Designing a minibinder against the transcription elongation factor GreA

The target, GreA from Nocardiopsaceae, possibly a single domain of it: MTNRTWLTPGTHERLTAELAVLTGTADAETREAHAFPVIEDKDAREARVNRIQEILKDAVIGEAPPDDGVAEPGMVVTVRYGADPDPETFLLGVRDRADADEIPVCSPESPLGQALIGAAQGEERTYKAPSGRILTVRLVRAVPYGSEAAEVP

The starting binder, 64 residues long: PPKPFEWTPVPITRREDGRRLTLYYADDGGDYHVYVERDDGEPPRKPFNNLSRAELDALIAALQ

This is the structural model for those sequences.
């Protein structure tokens, strides 16, 4: 079963433009507006094309998830790690490389992102870091991207 | 189910104070995902996700 990918409209636009450049179908305006790096290695270029096509195939663009306090792609979440009292807030989604003002992003496909998916507020989850360490994270808050609550914790 | 990333470790010794950390990265079709584990026992923070190769290289340089 294919997992759908939640994207902001800006990220969707940028990935679409990158794909057009990589496949030689972009016009000059698009190429100039985005300034994507040239990928000279053929195998690397093909891998990038395939990755973007996979993301775009079943993309869900900007649709707010239910405001039910359950972490899922498209939610802005606040978490605490282990015993550390300092919270961290980020979007569960795909980072927009061109948006310098974007809040921090965690991929839903990453170990941390996967551990958070489906958690309700107050719930503790564990995940395995790349080092093999087992770490604990607590979901403090989950609100849909684009809501007023997501802007001010 | 979680995506099975293949992580590459990059040991880093900071020039300023000699402290050690390890950066782990995975290449997913030109999307680089990065976790940084500090030598001081602190838990890793959220990852850096969907970086370009240039951004990965810059991050490694900045951590040194």
């Amino acid at each position: 079963m294919t997992n759908r990918t939640w994207l902001t409209p800006g990220t969707h636009e940028r990935l679409t433009a990158e794909l057009a450049v990589l496949t030689g179908t972009a016009d000059a305006e698009t190429r100039e507006a985005h300034a994507f790096p040239v990928i000279e290695d053929k195998d690397a270029r093909e891998a990038r094309v395939n990755r973007i096509q996979e993301i775009l195939k079943d993309a869900v663009i900007g649709e707010a998830p239910p405001d039910d306090g359950v972490a899922e792609p498209g939610m802005v979440v606040t978490v605490r790690y282990g015993a550390d009292p300092d919270p961290e807030t980020f979007l569960l989604g795909v980072r927009d490389r061109a948006d310098a003002d974007e809040i921090p992003v965690c991929s839903p496909e990453s170990p941390l992102g996967q551990a958070l998916i489906g958690a309700a507020q107050g719930e503790e989850r564990t995940y395995k870091a790349p080092s093999g360490r087992i770490l604990t994270v607590r979901l403090v808050r989950a609100v849909p991207y684009g809501s007023e609550a997501a802007e001010v914790p | 189910p979680p995506k099975p990333f293949e992580w590459t470790p990059v040991p880093i010794t900071r020039r300023e104070d000699g402290r050690r950390l390890t950066l782990y990265y995975a290449d997913d079709g030109g999307d680089y995902h990065v976790y940084v584990e500090r030598d001081d026992g602190e838990p890793p923070r959220k990852p850096f996700n969907n970086l370009s190769r240039a951004e990965l290289d810059a991050l490694i340089a900045a951590l040194q």

The site on GreA includes a basic patch made of Arg48, Arg51, Arg95 and Arg97. It also offers nonpolar surface around Tyr81, Phe90, Cys106, Pro111, Leu112, Pro130 and Leu135, along with polar Ser131 and Arg133 and acidic Asp84, Glu88 and Glu109. The binder meets it mostly with strands and loops.

Every structure and every effect on binding here is computed rather than measured. Each step mutates the working design, meaning the best binder so far, and is judged against it. Mutations are always in the binder.

Step 1. Q: What follows from changing aspartate 28 to tyrosine, histidine 33 to leucine and glutamate 37 to tyrosine? A: The variant ranks far worse. On the binder's strands, Tyr28 trades a salt bridge with target Arg51 for a hydrogen bond to Glu109, and Leu33 rests against target Ser110. In a loop, Tyr37 gains packing but loses the hydrogen bond to target Ser131. The new contacts apparently cannot replace those of the acids.

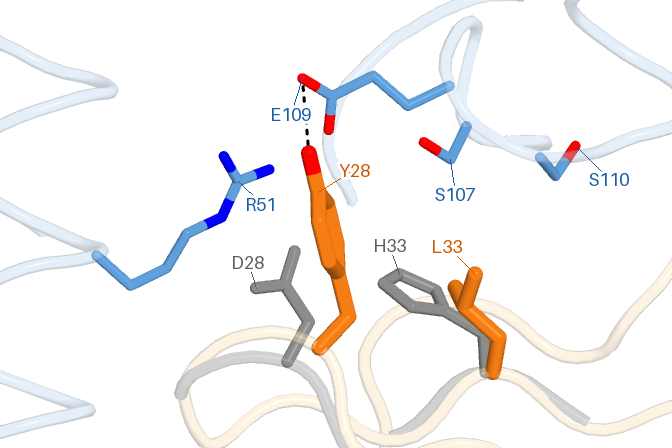
Aspartate 28 to tyrosine and histidine 33 to leucine, with old side chains gray, new ones orange, and target Arg51, Ser107, Glu109 and Ser110 blue. Here and below, any dashes link polar atoms that lie close in one sampled model; the text follows the consensus of the predictions, so the two can differ.

Step 2. Q: What about glutamate 42 to alanine, lysine 46 to tyrosine and asparagine 49 to glycine, all loop positions? A: The ranking is essentially unchanged, and the working design stays. Tyr46 gives up the lysine's packing against target Phe90, Pro104 and Val105, while Ala42 removes an acid near target Asp84 and Gly49 bonds backbone to backbone with target Val105. Losses and gains may cancel.

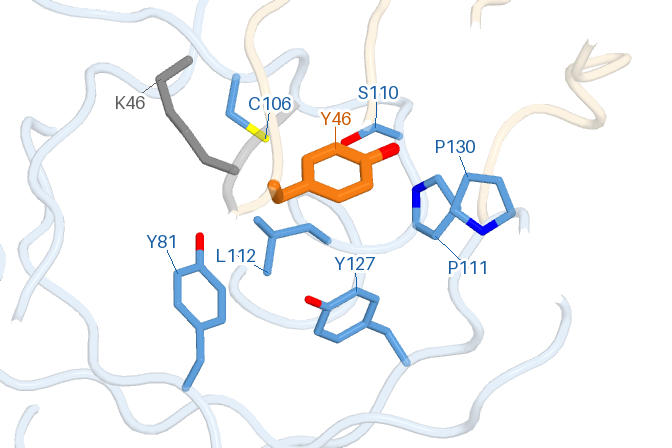
Lysine 46 to tyrosine, with target Tyr81, Cys106 and Leu112.

Step 3. Q: How do tyrosine 24 to histidine, arginine 45 to leucine and glutamate 55 to alanine fare? A: They make a much poorer predicted binder. His24 still lies against target Pro130 and Ser131, and binder Arg45 has only glancing contacts to lose. Ala55, in the binder's helix, drops the salt bridge to target Arg95, a plausible cause that this step does not isolate.

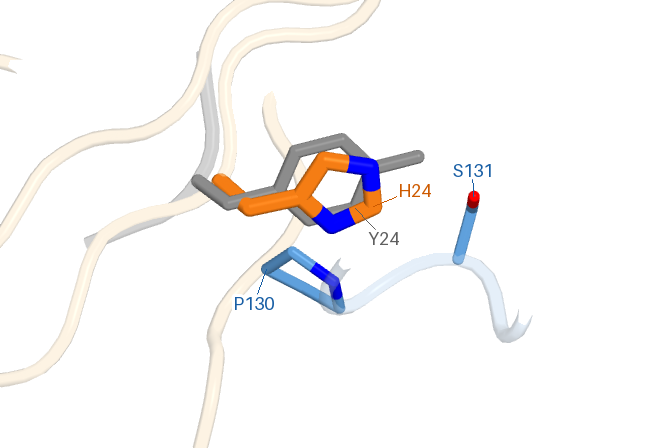
Tyrosine 24 to histidine, with target Pro130 and Ser131.

Step 4. Q: What does lysine 46 to arginine do alone? A: It ranks better and enters the working design. Arg46 keeps the packing against target Glu88, Phe90 and Pro104 and adds a salt bridge to Glu88. Its longer reach and broad charged group may suit that acid, outweighing backbone hydrogen bonds lost at target Arg133.

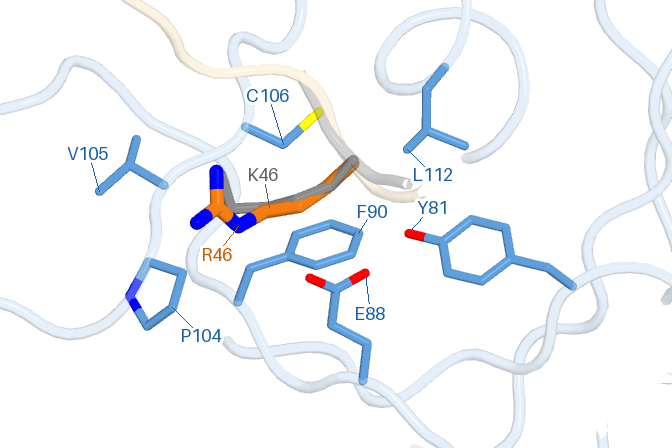
Lysine 46 to arginine, with target Glu88, Phe90 and Pro104.

Step 5. Q: And glutamate 55 to aspartate? A: This is predicted to destabilize the complex greatly. The charge is the same, but the salt bridge to target Arg95 disappears. With one methylene group fewer, the side chain probably cannot reach from the helix.

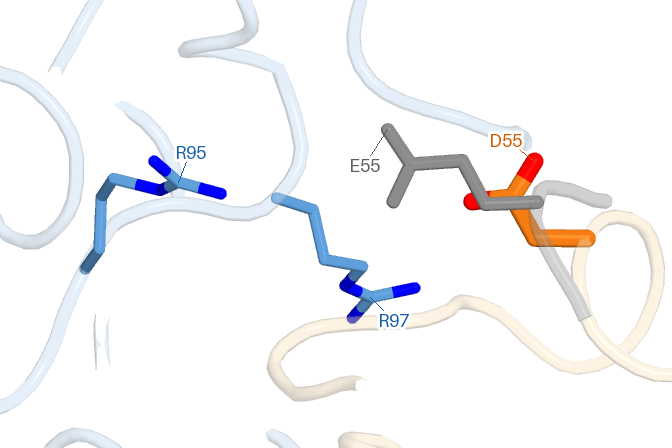
Glutamate 55 to aspartate, with target Arg95 and Arg97.

Step 6. Q: What happens with glutamate 37 to aspartate, glutamate 42 to lysine and arginine 45 to methionine? A: The variant outperforms the working design in silico, and all three mutations carry forward. Asp37 keeps the bonds to target Ser131 and Arg133. Lys42 replaces an acid near target Asp84, and its backbone bonds to Arg133. Met45 surrenders the arginine's contacts, including a salt bridge to target Asp84, while binder Tyr35 gains packing against target Ala129 and Leu135. Less repulsion and closer packing may both help, but no single mutation can take the credit.

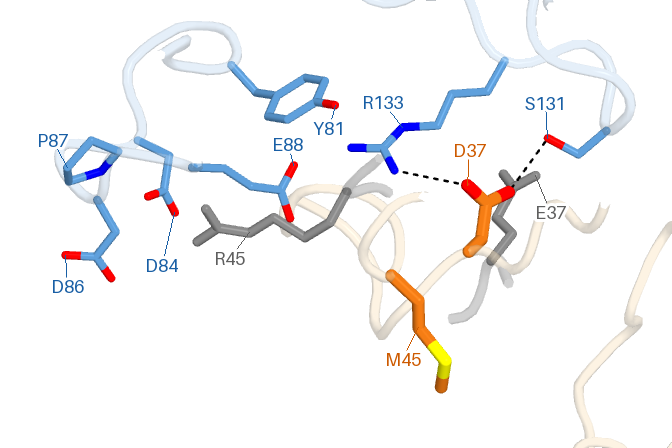
Arginine 45 to methionine and glutamate 37 to aspartate, with target Asp84, Glu88, Ser131 and Arg133.

Step 7. Q: Where does serine 52 to glycine leave the design? A: It ranks far lower. Ser52 leans on target Arg97, which glycine only grazes. Glycine may also loosen the loop, since binder Asn49 loses its hydrogen bond to the backbone of target Ser107.

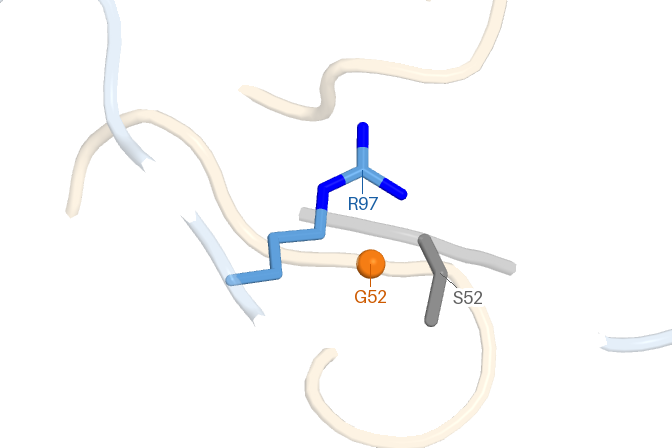
Serine 52 to glycine, with target Arg97.

Step 8. Q: What comes of glycine 29 to alanine, aspartate 31 to asparagine and leucine 51 to lysine? A: The result is a far poorer predicted binder. It cannot be placed reliably, so its contacts are unknown. The mutations remove the acid paired with target Arg48 and Arg97 and add a positive charge at a position facing target Arg95, which likely suits this basic patch badly.

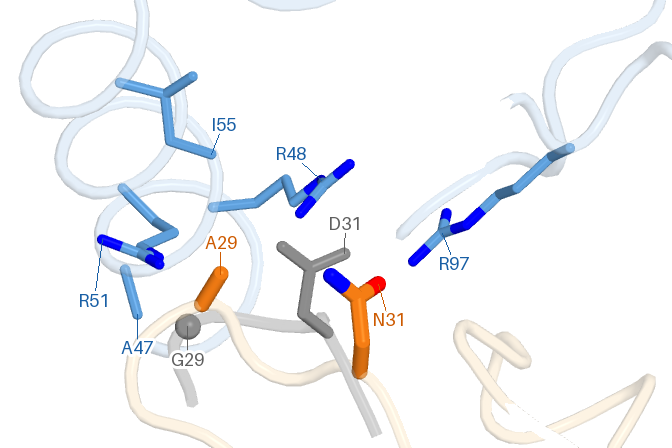
Aspartate 31 to asparagine and glycine 29 to alanine, overlaid on the earlier pose, with target Arg48, Arg51 and Arg97.

Step 9. Q: How about aspartate 28 to glutamate, lysine 42 to tyrosine and asparagine 50 to glutamate? A: Together they rank far worse. Glu50 gains a salt bridge to target Arg51, but Glu28 loses its own. Tyr42 lacks the backbone bond to target Arg133, and binder Pro43 and Pro44 come off target Tyr81. The disturbed loop may be the larger cost.

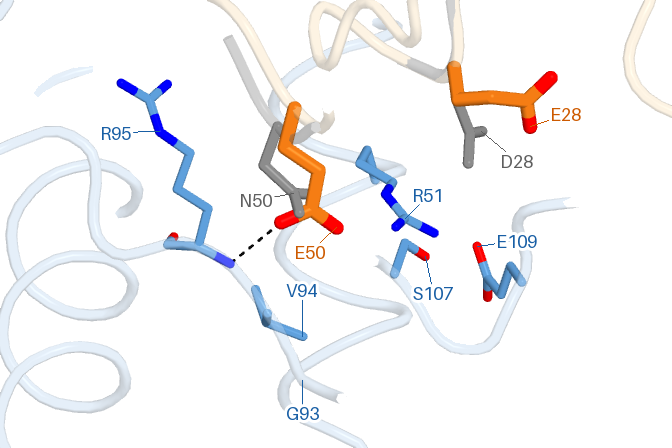
Asparagine 50 to glutamate and aspartate 28 to glutamate, with target Arg51, Arg95 and Glu109.

Step 10. Q: What if we change phenylalanine 5 to leucine, tyrosine 24 to tryptophan and tyrosine 35 to tryptophan? A: The variant underperforms badly in silico. Trp24 keeps the same partners, and Trp35 extends its packing to target Leu112 and Tyr127. However, Leu5 leaves target Glu109 and Ser110, and binder Trp7 leaves target Pro111. Extra packing in one place seems not to repay losses elsewhere.

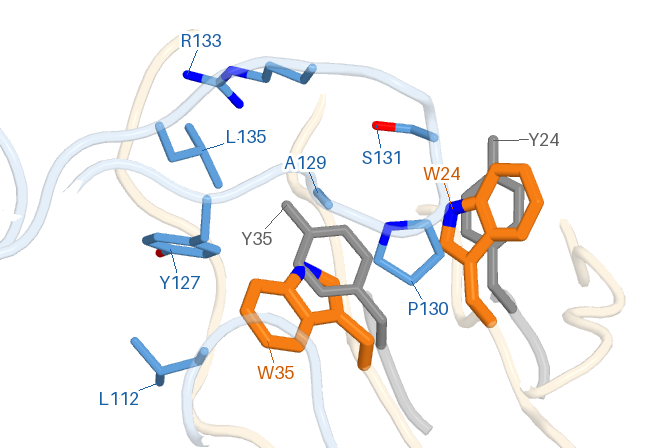
Tyrosine 35 to tryptophan and tyrosine 24 to tryptophan, with target Leu112, Tyr127 and Pro130.

Step 11. Q: What is the effect of aspartate 31 to glycine, proline 47 to lysine and glutamate 55 to arginine? A: They are predicted to destabilize the complex severely. No dependable placement emerges, so only the old contacts guide us. Acids facing the target's arginines vanish, and a charge replaces the proline lying against target Phe90 and Cys106. Any of these could hurt.

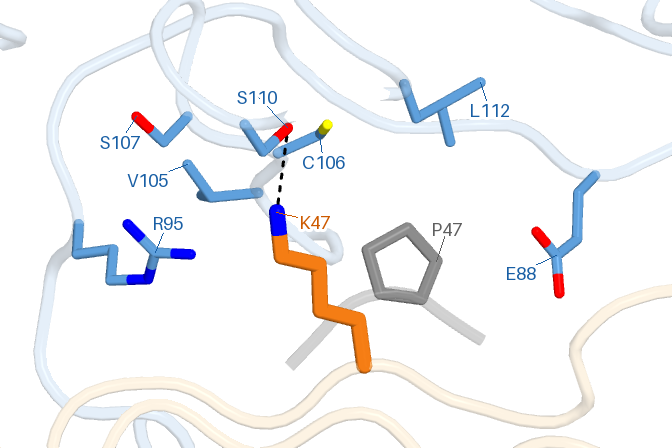
Proline 47 to lysine, with target Val105, Cys106 and Leu112.

Step 12. Q: What do glycine 30 to proline, lysine 42 to threonine and asparagine 49 to methionine bring? A: The design ranks much lower. Thr42 retains the backbone bond to target Arg133, but Pro30 loses the one to target Arg97. Met49 touches target Phe90 and Cys106 without bonding to Ser107. The binder shifts and its Asp28 parts from target Arg51, perhaps because the lost bonds help set its position.

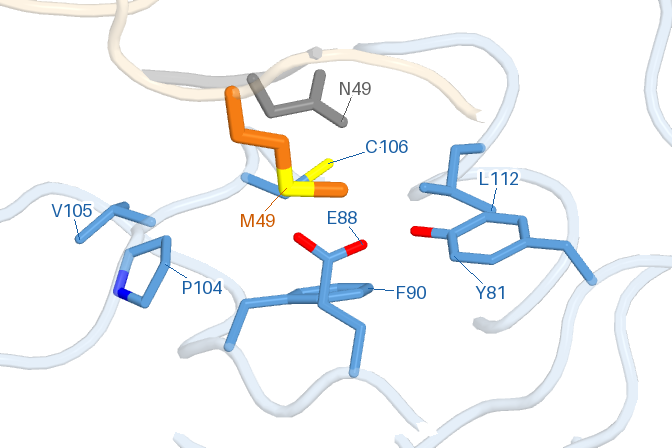
Asparagine 49 to methionine, with the old binder overlaid on the new pose beside target Phe90 and Cys106.

Step 13. Q: And proline 43 to valine, proline 47 to serine and glutamate 55 to arginine? A: This is a much poorer predicted binder. Its position is too uncertain for new contacts to be read. Replacing the prolines may slacken the loop that lies on target Tyr81 and Phe90, and target Arg95 may repel binder Arg55.

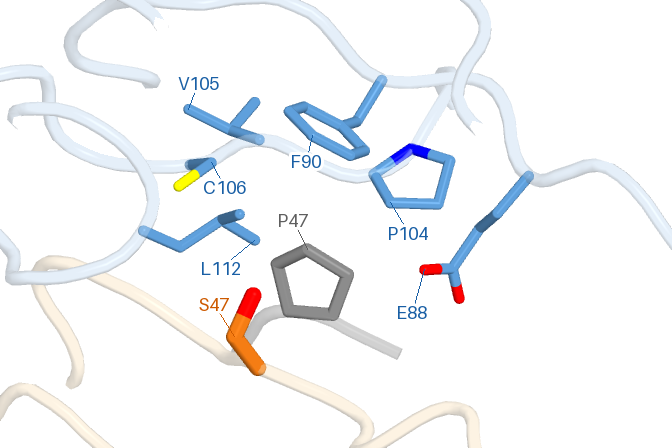
Proline 47 to serine, with target Phe90, Val105 and Cys106.

Step 14. Q: How does the design respond to tyrosine 35 to serine, proline 43 to serine and proline 47 to isoleucine? A: It ranks far worse. Ile47 preserves the packing against target Phe90 and Cys106, and Ser43 still meets target Tyr81, though not Asp84. Ser35 loses target Ala129 and Leu135 and scarcely reaches Pro130. The missing ring and a more flexible loop are both plausible causes.

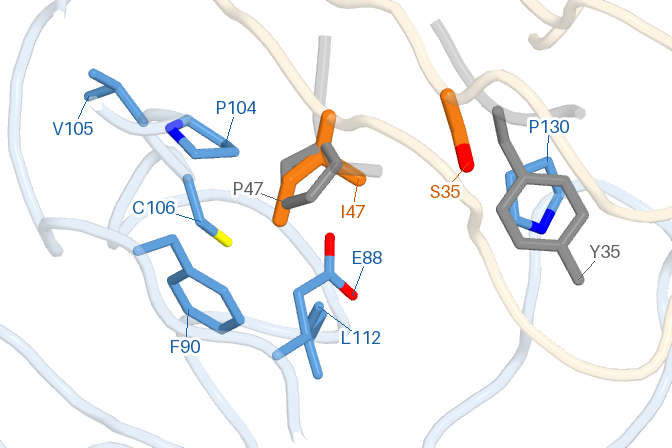
Proline 47 to isoleucine and tyrosine 35 to serine, with target Phe90, Cys106 and Pro130.

Step 15. Q: What does glutamate 55 to leucine do? A: In silico, it underperforms by a wide margin. Leucine suits a helix but cannot form a salt bridge with target Arg95, and it finds no other lasting contact. Taken with step 5, this suggests the position needs both charge and length.

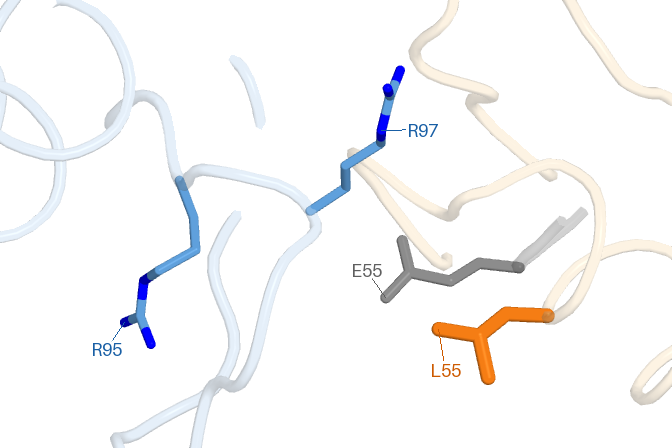
Glutamate 55 to leucine, with target Arg95 and Arg97.

Step 16. Q: What about proline 43 to glutamate? A: A large destabilization of the complex is predicted. Pro43 sits against target Tyr81 and Asp84, whereas glutamate only brushes the surface, and binder Pro44 also loses Tyr81. The rigid ring probably shapes this loop, and an acid near target Asp84 may add to the cost.

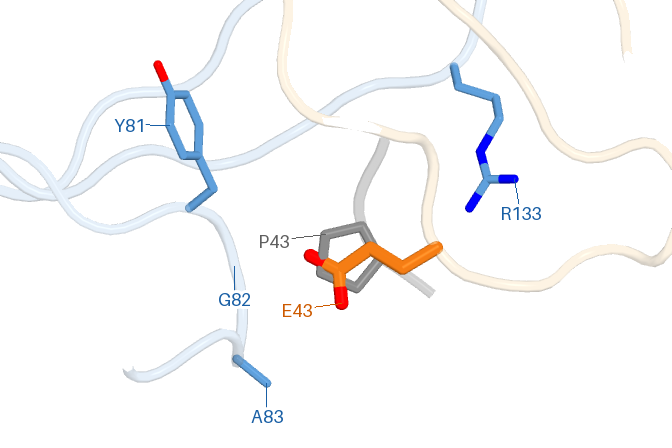
Proline 43 to glutamate, with the old binder overlaid on the new pose beside target Tyr81, Gly82 and Ala83.

Step 17. Q: How does leucine 51 to phenylalanine fare? A: It ranks worse. Phe51 keeps the packing against target Arg95 and the backbone bond to Arg97, and binder Asp31 even gains a salt bridge to target Arg51. The contacts do not explain the decline.

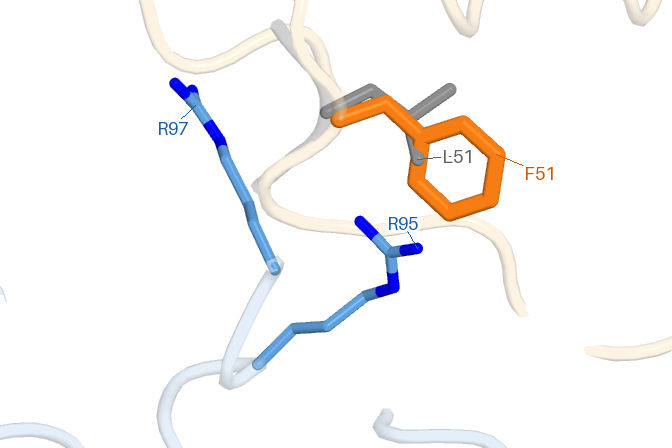
Leucine 51 to phenylalanine, with target Arg95 and Arg97.

Step 18. Q: What follows from aspartate 37 to leucine? A: The variant is a far poorer predicted binder. Leucine touches target Ala129 and Ser131 but forfeits the hydrogen bond to Ser131 and the salt bridge to Arg133. Binder Tyr35 also loses packing. This spot appears to favor an acid, consistent with step 1.

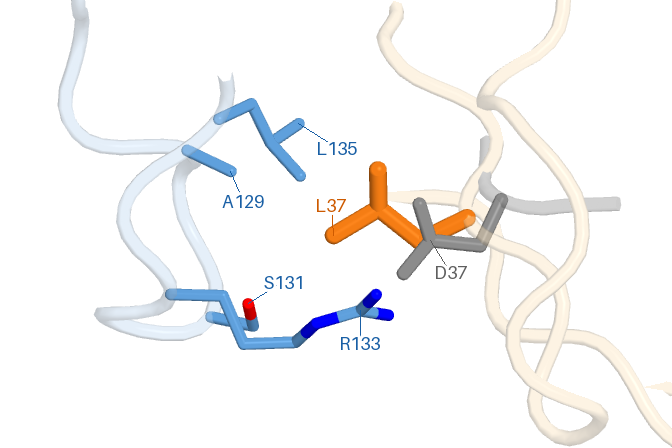
Aspartate 37 to leucine, with target Ala129, Ser131 and Arg133.

Step 19. Q: What happens with arginine 46 to lysine, asparagine 50 to isoleucine and glutamate 55 to lysine? A: The combination ranks far lower. Lys46 lies against target Tyr81 and Glu88 instead of Pro104. Ile50 loses the asparagine's packing and hydrogen bonds around target Val94, Arg95 and Arg97, and Lys55 loses the salt bridge to Arg95. Releasing this target loop probably explains much of the fall.

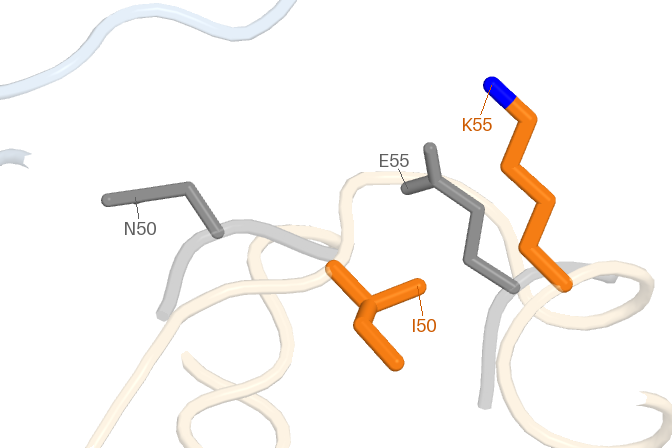
Asparagine 50 to isoleucine and glutamate 55 to lysine, with the old binder overlaid on the new pose.

The best design comes from step 6 and ranks far higher than the start, with a confidently predicted interface. It carries glutamate 37 to aspartate, glutamate 42 to lysine, arginine 45 to methionine and lysine 46 to arginine.

Its sequence: PPKPFEWTPVPITRREDGRRLTLYYADDGGDYHVYVDRDDGKPPMRPFNNLSRAELDALIAALQ

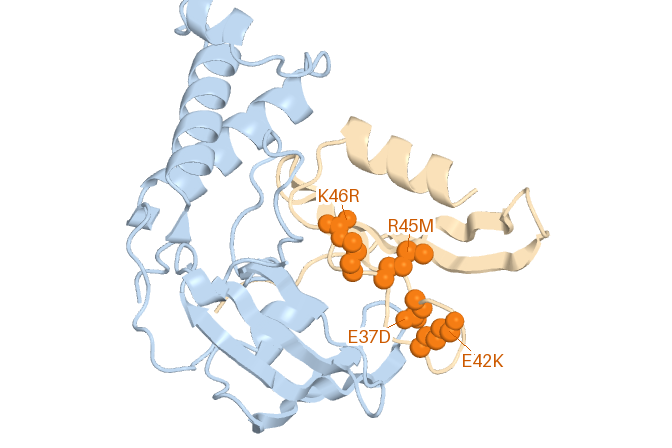
The final complex, with the target pale blue, the binder pale orange and side chains that differ from the start as orange spheres.

What, then, does GreA want from a binder? The predictions favor acids that reach its arginines. The clearest cases are glutamate at binder position 55, facing target Arg95, and an acid at position 37, facing target Ser131 and Arg133. Binder Asp28 and Asp31 fit the same pattern, though their evidence comes from combined mutations. Near the target's acids, the predictions favor binder Arg46, although its salt bridge is absent from the final model, and possibly Lys42.

They also favor well-shaped, closely fitting loops. Single mutations support keeping binder Pro43, Leu51 and Ser52. Combined mutations suggest, less firmly, keeping proline at binder position 47, hydrogen-bonding asparagines at 49 and 50, and aromatic rings at 5 and 35. The things to avoid are shortening Glu55, removing the paired acids, putting positive charge against the basic patch, loosening the loops, and trading polar bonds for bulk.